# Designing a minibinder against the Epsin-1 ENTH domain

Our target was the ENTH domain of Epsin-1 from *Schizosaccharomyces pombe*.

Target sequence: NFSKGYTDTQIKVRNATTNDSWGPSGTAMAEIAELTYDQNEMLEVMDIIDRRLNDKGKNWRHVFKSLSLLEYCLHNGSENVVRWAKDNIYIITTLREFVYVDDNGHDQGQNVRTKAKEITSLLEDEHALKEAR

Starting binder: QLSAAERRIERQYARYQAIRRRLDQLNAEVSASGRPPTSAELAELWRIYRRLRAADELLRRLEDEANQ

This is the structural model for those sequences.
């Protein structure tokens, strides 16, 4: 259904990873984590996360919220999310160098870099990840 | 009958459909086991999904070019 726009699942992930200064709710993240247990839905979730992790500077909230949602799913979602994240860890490790300074001189990229570092550490330590689940 | 641009769109749609059929088939095969996919199966599903995404993006670009 790519040529007709986003699926319901893709819309949920987009709504959880907006540029709004608030959100996403724990309820929204829990719904998305539950969807990861269905294989087709999981691919749709990861599609939007993958796209938004590749967003540029001023959309840093897209990146930050996508990392936060991924982290939530690593704890609460399907083991398939963990396997996906390990297979695609380069996306996350690259974000440890994410840079964005806004027009007021504030380093908004620090939020992204810190989260990427936390998730990378979690994924590289299988004992810690197993305990966190 | 069809312009050159329309033929390109038709061929690209056929490619999109072929990739879609492969994804649907593999997903059905993996799901038929009743077990979670292996890491290799998940990697293959994701690889095909990315090809489908790329094919869809090219199709949309061709359609946009034809409409300008």
């Amino acid at each position: 259904n790519f040529s007709k726009g986003y699926t319901d699942t893709q819309i949920k992930v987009r709504n959880a990873t907006t540029n709004d200064s608030w959100g996403p709710s724990g309820t929204a993240m829990a719904e998305i984590a539950e969807l990861t247990y269905d294989q087709n839905e999981m691919l749709e979730v990861m599609d939007i996360i993958d796209r938004r992790l590749n967003d540029k500077g001023k959309n840093w909230r897209h990146v930050f919220k996508s990392l936060s949602l991924l982290e939530y799913c690593l704890h609460n979602g399907s083991e398939n999310v963990v396997r996906w994240a390990k297979d695609n860890i380069y996306i996350i490790t690259t974000l440890r160098e994410f840079v964005y300074v806004d027009d007021n001189g504030h380093d908004q990229g620090q939020n992204v870099r810190t989260k990427a570092k936390e998730i990378t550490s979690l994924l590289e330590d299988e004992h810690a990840l197993k305990e966190a689940r | 009958q069809l312009s050159a641009a329309e033929r390109r769109i038709e061929r690209q749609y056929a490619r999109y459909q072929a990739i879609r059929r492969r994804l649907d088939q593999l997903n059905a095969e993996v799901s038929a086991s009743g077990r979670p996919p292996t890491s290799a199966e998940l990697a293959e599903l994701w690889r095909i999904y990315r090809r489908l995404r790329a094919a869809d993006e090219l199709l949309r670009r061709l359609e946009d070019e034809a409409n300008q």

Every structure and outcome here was computed, not measured in an experiment.

## Trial 1: N27S+S39G

We began with binder residues Asn27, in helix 1, and Ser39, in helix 2. The starting design could not be placed reliably, so their contacts were unknown.

N27S+S39G seemed to enhance predicted affinity slightly, giving our new baseline, the design to build on and beat. Ser27 hydrogen-bonded to target Gln39 and Asn40, while Gly39 grazed target Arg83 and Asp87. Perhaps smaller residues let the helices settle against the surface.

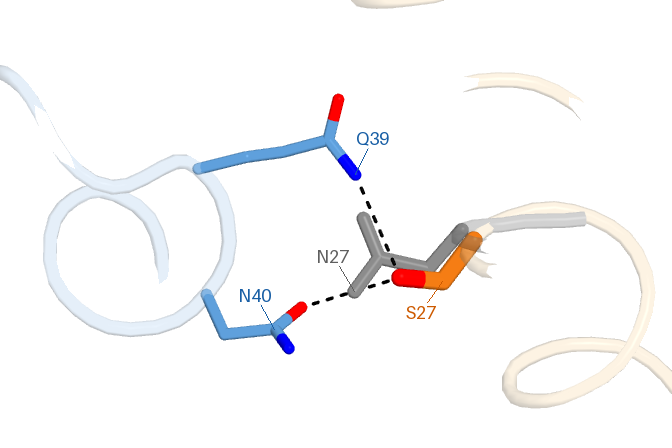
N27S beside target Gln39 and Asn40, with the old side chain gray, the new one orange and target residues blue. These views use one predicted model apiece and draw its polar contacts as dashes; the text follows the consensus of the predictions, so the two can differ.

## Trial 2: R11A+L42F+D56N

The binder's Arg11 had no lasting contact. On helix 2, Leu42 rested against target Met42, Asn80 and Arg83, while Asp56 touched target Phe2 and hydrogen-bonded to Ser3.

The verdict: predicted affinity improved over the baseline, and all three mutations stayed. Ala11 remained uninvolved, Phe42 met target Met42, Leu43 and Asn80, and Asn56 lay against target Phe2, bonding to its backbone. An aromatic ring may fill that partly hydrophobic patch better than leucine, although no mutation was tested alone.

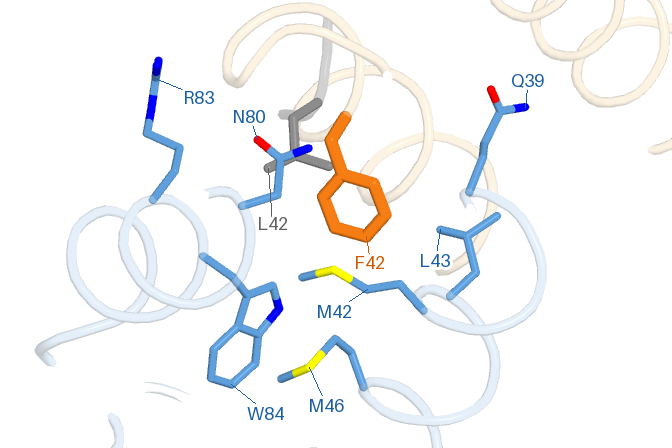
L42F among target Met42, Leu43, Asn80, Arg83 and Trp84.

## Trial 3: A40Q+Y49H

Staying on helix 2, Ala40 brushed target Arg83, and Tyr49 lay against target Phe2, Leu43 and Asp47.

The pair appeared to impair predicted binding and was dropped. Gln40 found no steady partner, while His49 kept tyrosine's neighbors and added a hydrogen bond to Asp47. Elsewhere, bonds to target Gln39 and Asn80 disappeared, possibly outweighing the gains.

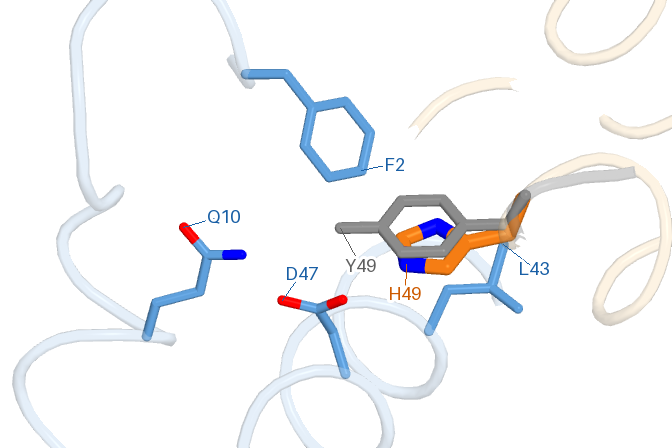
Y49H with target Phe2, Gln10, Leu43 and Asp47.

## Trial 4: S31N+L45R

Here both binder residues faced target Gln39: Ser31 just reached it, and Leu45 leaned on it.

S31N+L45R seemed to diminish modelled affinity, so the baseline stood. Both new side chains hydrogen-bonded to Gln39, and Arg45 also bonded to target Asn40. But binder Ser27 and Pro37 lost their bonds to target Gln39 and Asn80, so the new contacts may merely have displaced useful ones.

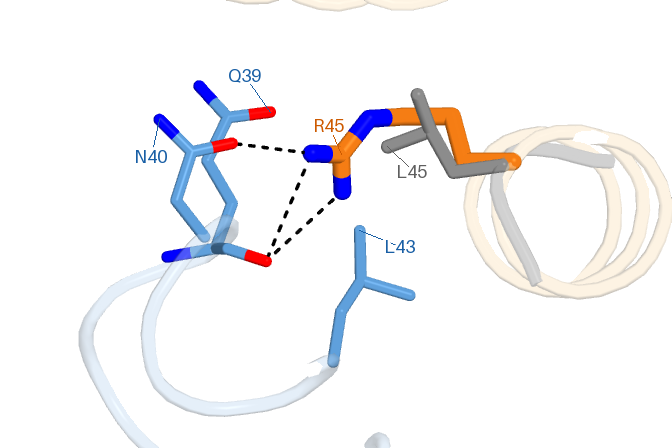
L45R near target Gln39, Asn40 and Leu43.

## Trial 5: S27Y+P37Y

Binder Ser27 hydrogen-bonded to target Gln39 and Asn40. Pro37, in the loop between the helices, bonded through its backbone to target Asn80.

The result: predicted affinity fell far below the baseline, and we kept neither mutation. No reliable pose remained. The bulky rings may have crowded this end, or losing proline may have loosened the loop.

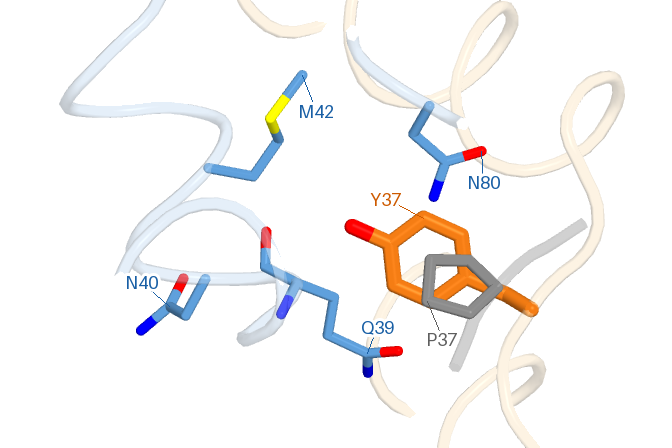
P37Y with target Gln39, Asn40, Met42 and Asn80.

## Trial 6: Y49K+R60K

Recall that binder Tyr49 touched target Phe2, Leu43 and Asp47. Farther along helix 2, Arg60 only skimmed target Ser3.

Y49K+R60K appeared to improve predicted binding greatly and became the baseline. Lys49 still lay against Leu43 and Asp47 but added a salt bridge to target Glu44, while Lys60 settled onto Ser3. Helix 1 joined in, with Ile9 and Tyr13 reaching target Phe2, and Tyr16 reaching target Lys4. Lysine plausibly suits position 49 because its stem can cover leucine while its tip meets an acid, though the two mutations share the credit.

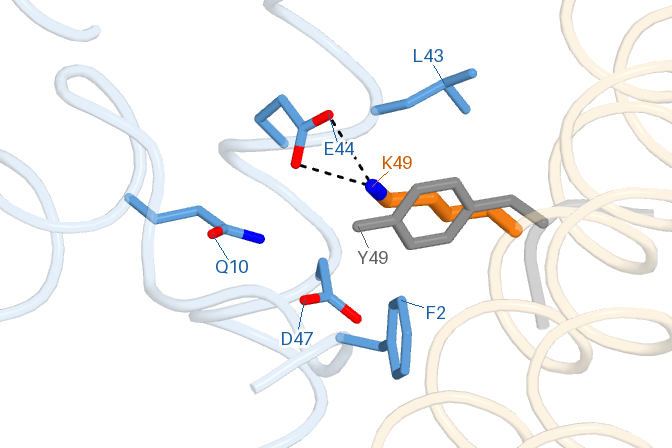
Y49K among target Phe2, Gln10, Leu43, Glu44 and Asp47.

## Trial 7: S27G+L59Y

By now, binder Ser27 bonded only to target Asn40, and Leu59 sat against target Phe2 and Ser3.

These mutations seemed to diminish computed affinity sharply and were discarded. Gly27 lost the hydrogen bond and only grazed target Gln39, while Tyr59 kept leucine's partners. Glycine may also have weakened helix 1, or tyrosine may have disturbed the fit around Phe2, which binder Ile9 no longer touched.

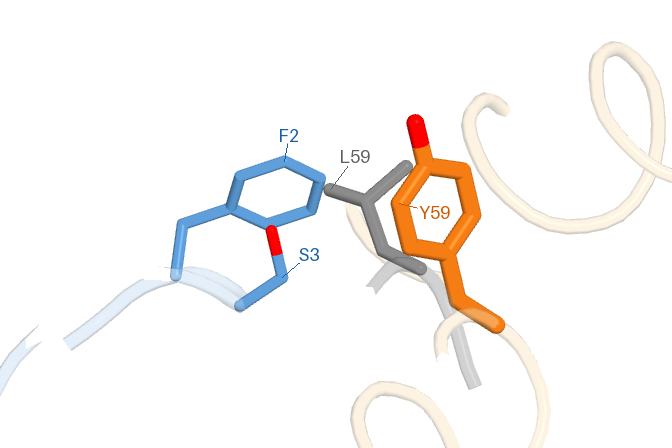
L59Y beside target Phe2 and Ser3.

## Trial 8: Q1G+Y13I

Gln1, at the binder's tip, had no steady partner, while Tyr13 rested on target Phe2.

The status of this pair: predicted affinity diminished versus the baseline, which we retained. Gly1 stayed free and Ile13 still touched Phe2, but binder Ile9 lost Phe2 and Tyr16 lost target Lys4. Isoleucine may be a poor substitute for a broad ring here.

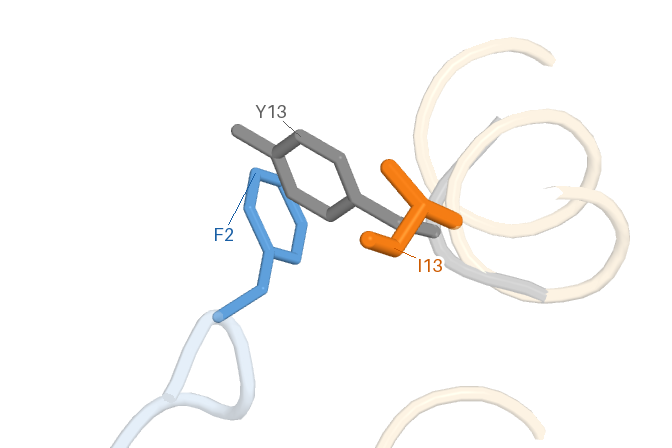
Y13I next to target Phe2.

## Trial 9: E10V+S27N

On helix 1, Glu10 made no lasting contact, and Ser27 held its bond to target Asn40.

E10V+S27N appeared to have essentially no effect on predicted binding and was not adopted. Val10 stayed out of the interface, and Asn27 preserved the bond, suggesting that either small polar residue could serve.

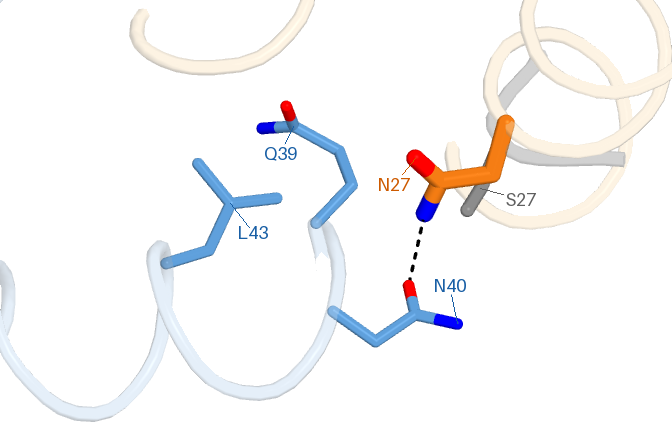
S27N with target Gln39, Asn40 and Leu43.

## Trial 10: I9Y+R53Y

Binder Ile9 touched target Phe2. Arg53, midway along helix 2, formed salt bridges with target Asp47 and Asp50 while lying against the similarly charged Arg51.

The pair seemed to reduce predicted affinity drastically, and we dropped it. The binder could no longer be placed with confidence. Tyrosine cannot replace those salt bridges, a likely cost, though extra bulk at position 9 could also have mattered.

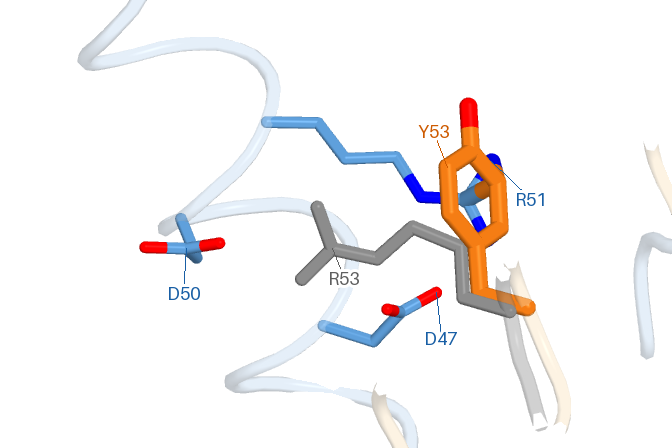
R53Y near target Asp47, Asp50 and Arg51.

## Trial 11: E10V+Y13I

We had seen both mutations in other company. Binder Glu10 lacked a steady partner, and Tyr13 touched target Phe2.

The verdict: modelled affinity dropped below the baseline, so neither stayed. Val10 remained free and Ile13 kept Phe2, but binder Ile9 again lost it. Together with trials 8 and 9, this pointed to Y13I as the likely cause.

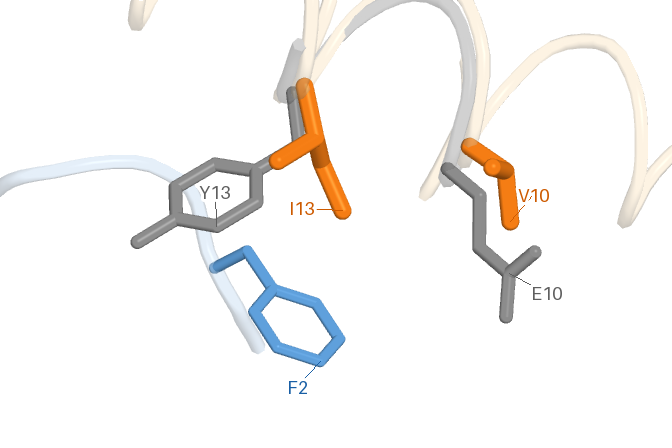
Y13I and E10V with target Phe2.

## Trial 12: Q25A+E29A+A43S

Gln25 and Glu29, on helix 1, and Ala43, on helix 2, all lacked steady target contacts.

The trio appeared to leave predicted binding about the same, and the baseline stood. Neither new alanine engaged, while Ser43 hydrogen-bonded to target Asp87. Such a peripheral bond may earn little in competition with water.

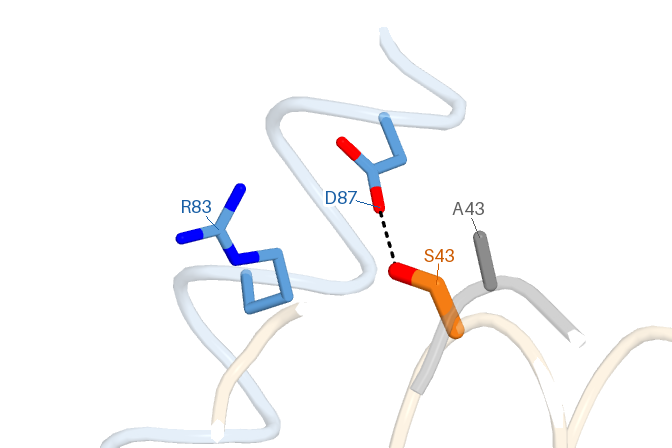
A43S beside target Arg83 and Asp87.

## Trial 13: K60R+E63I

Near the end of helix 2, Lys60 touched target Ser3. Glu63 lay along target Asn1, Phe2 and Ser3, hydrogen-bonding to the backbone of the latter two and to the serine side chain.

K60R+E63I seemed to diminish predicted affinity severely and was rejected. Both new residues touched only Phe2. Isoleucine's side chain cannot hydrogen-bond, which probably hurt, although arginine may have contributed.

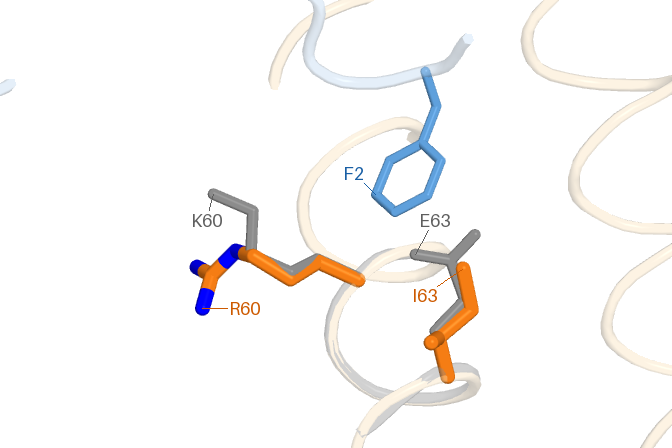
E63I and K60R near target Phe2, with the old binder overlaid on the new pose.

## Trial 14: F42Q+N56Q

Binder Phe42 nestled among target Met42, Asn80, Arg83 and Trp84. Asn56 touched target Ser3 and Lys4, bonding to the lysine's backbone.

The result: computed affinity fell far short of the baseline, and both were discarded. No trustworthy pose emerged. Glutamine may have been too polar at 42, too long at 56, or both.

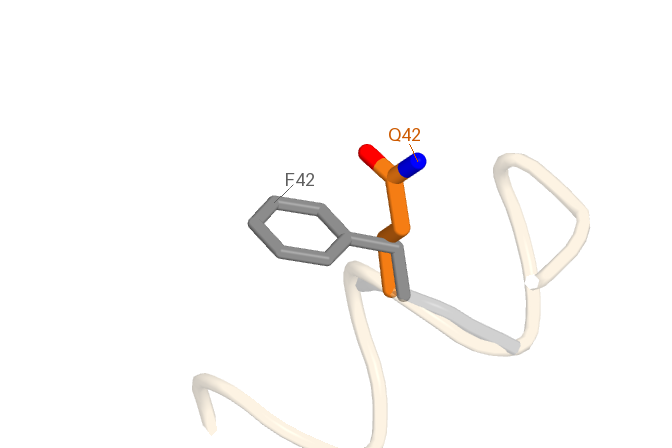
F42Q, with the old binder overlaid on the new pose.

## Trial 15: S27N+K60R

Once again, binder Ser27 bonded to target Asn40, and Lys60 rested on target Ser3.

This pair appeared to impair predicted binding and was not kept. Asn27 preserved its bond. Arg60 still touched Ser3 but approached target Arg51. Because S27N had been tolerated in trial 9, repulsion between the arginines was a plausible explanation.

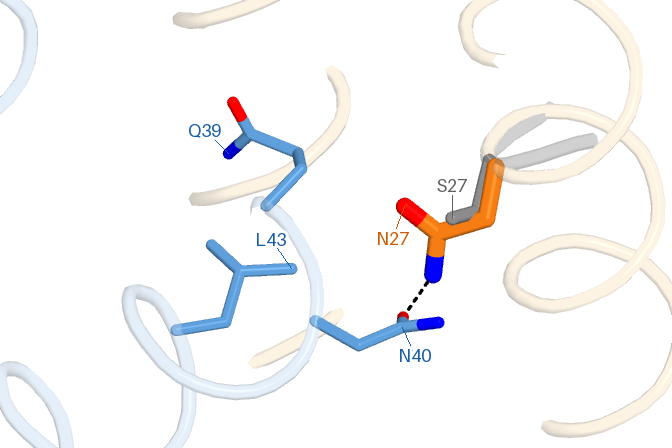
S27N alongside target Gln39, Asn40 and Leu43.

## What this target wants from a binder

The best design came from trial 6. It carried R11A+N27S+S39G+L42F+Y49K+D56N+R60K and was predicted to bind far better than the start, with a confidently modelled interface.

Final binder: QLSAAERRIEAQYARYQAIRRRLDQLSAEVSASGRPPTGAEFAELWRIKRRLRAANELLKRLEDEANQ

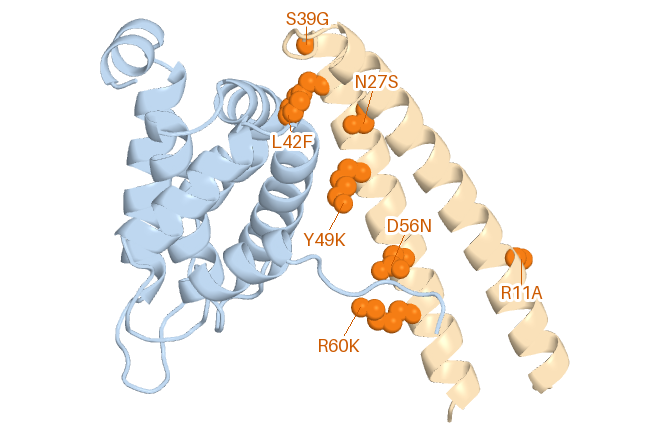
The final complex, with the target pale blue, the binder pale orange and side chains that differ from the start as orange spheres.

So what did the predictions favor? Mostly, a helix 2 matched to successive patches of the target. Aromatic Phe42 and Trp46 covered target Trp84 and nearby methionines. Positive Lys49 and Arg53 met target Glu44, Asp47 and Asp50, while negative Glu57 paired with target Arg51. Polar Asn56 and Glu63 hydrogen-bonded to the target's N-terminal backbone.

They also favored binder Ile9, Leu59 and aromatic Tyr13 around target Phe2, along with serine or asparagine at binder position 27.

Mutations always came in groups, so the warnings are inferences. The predictions argued against glycine or tyrosine at 27, isoleucine at 13 and arginine at 60, and against giving up the ring at 42, the charge at 53 or the hydrogen bonds at 63. Extra hydrogen bonds alone did not guarantee better predicted binding.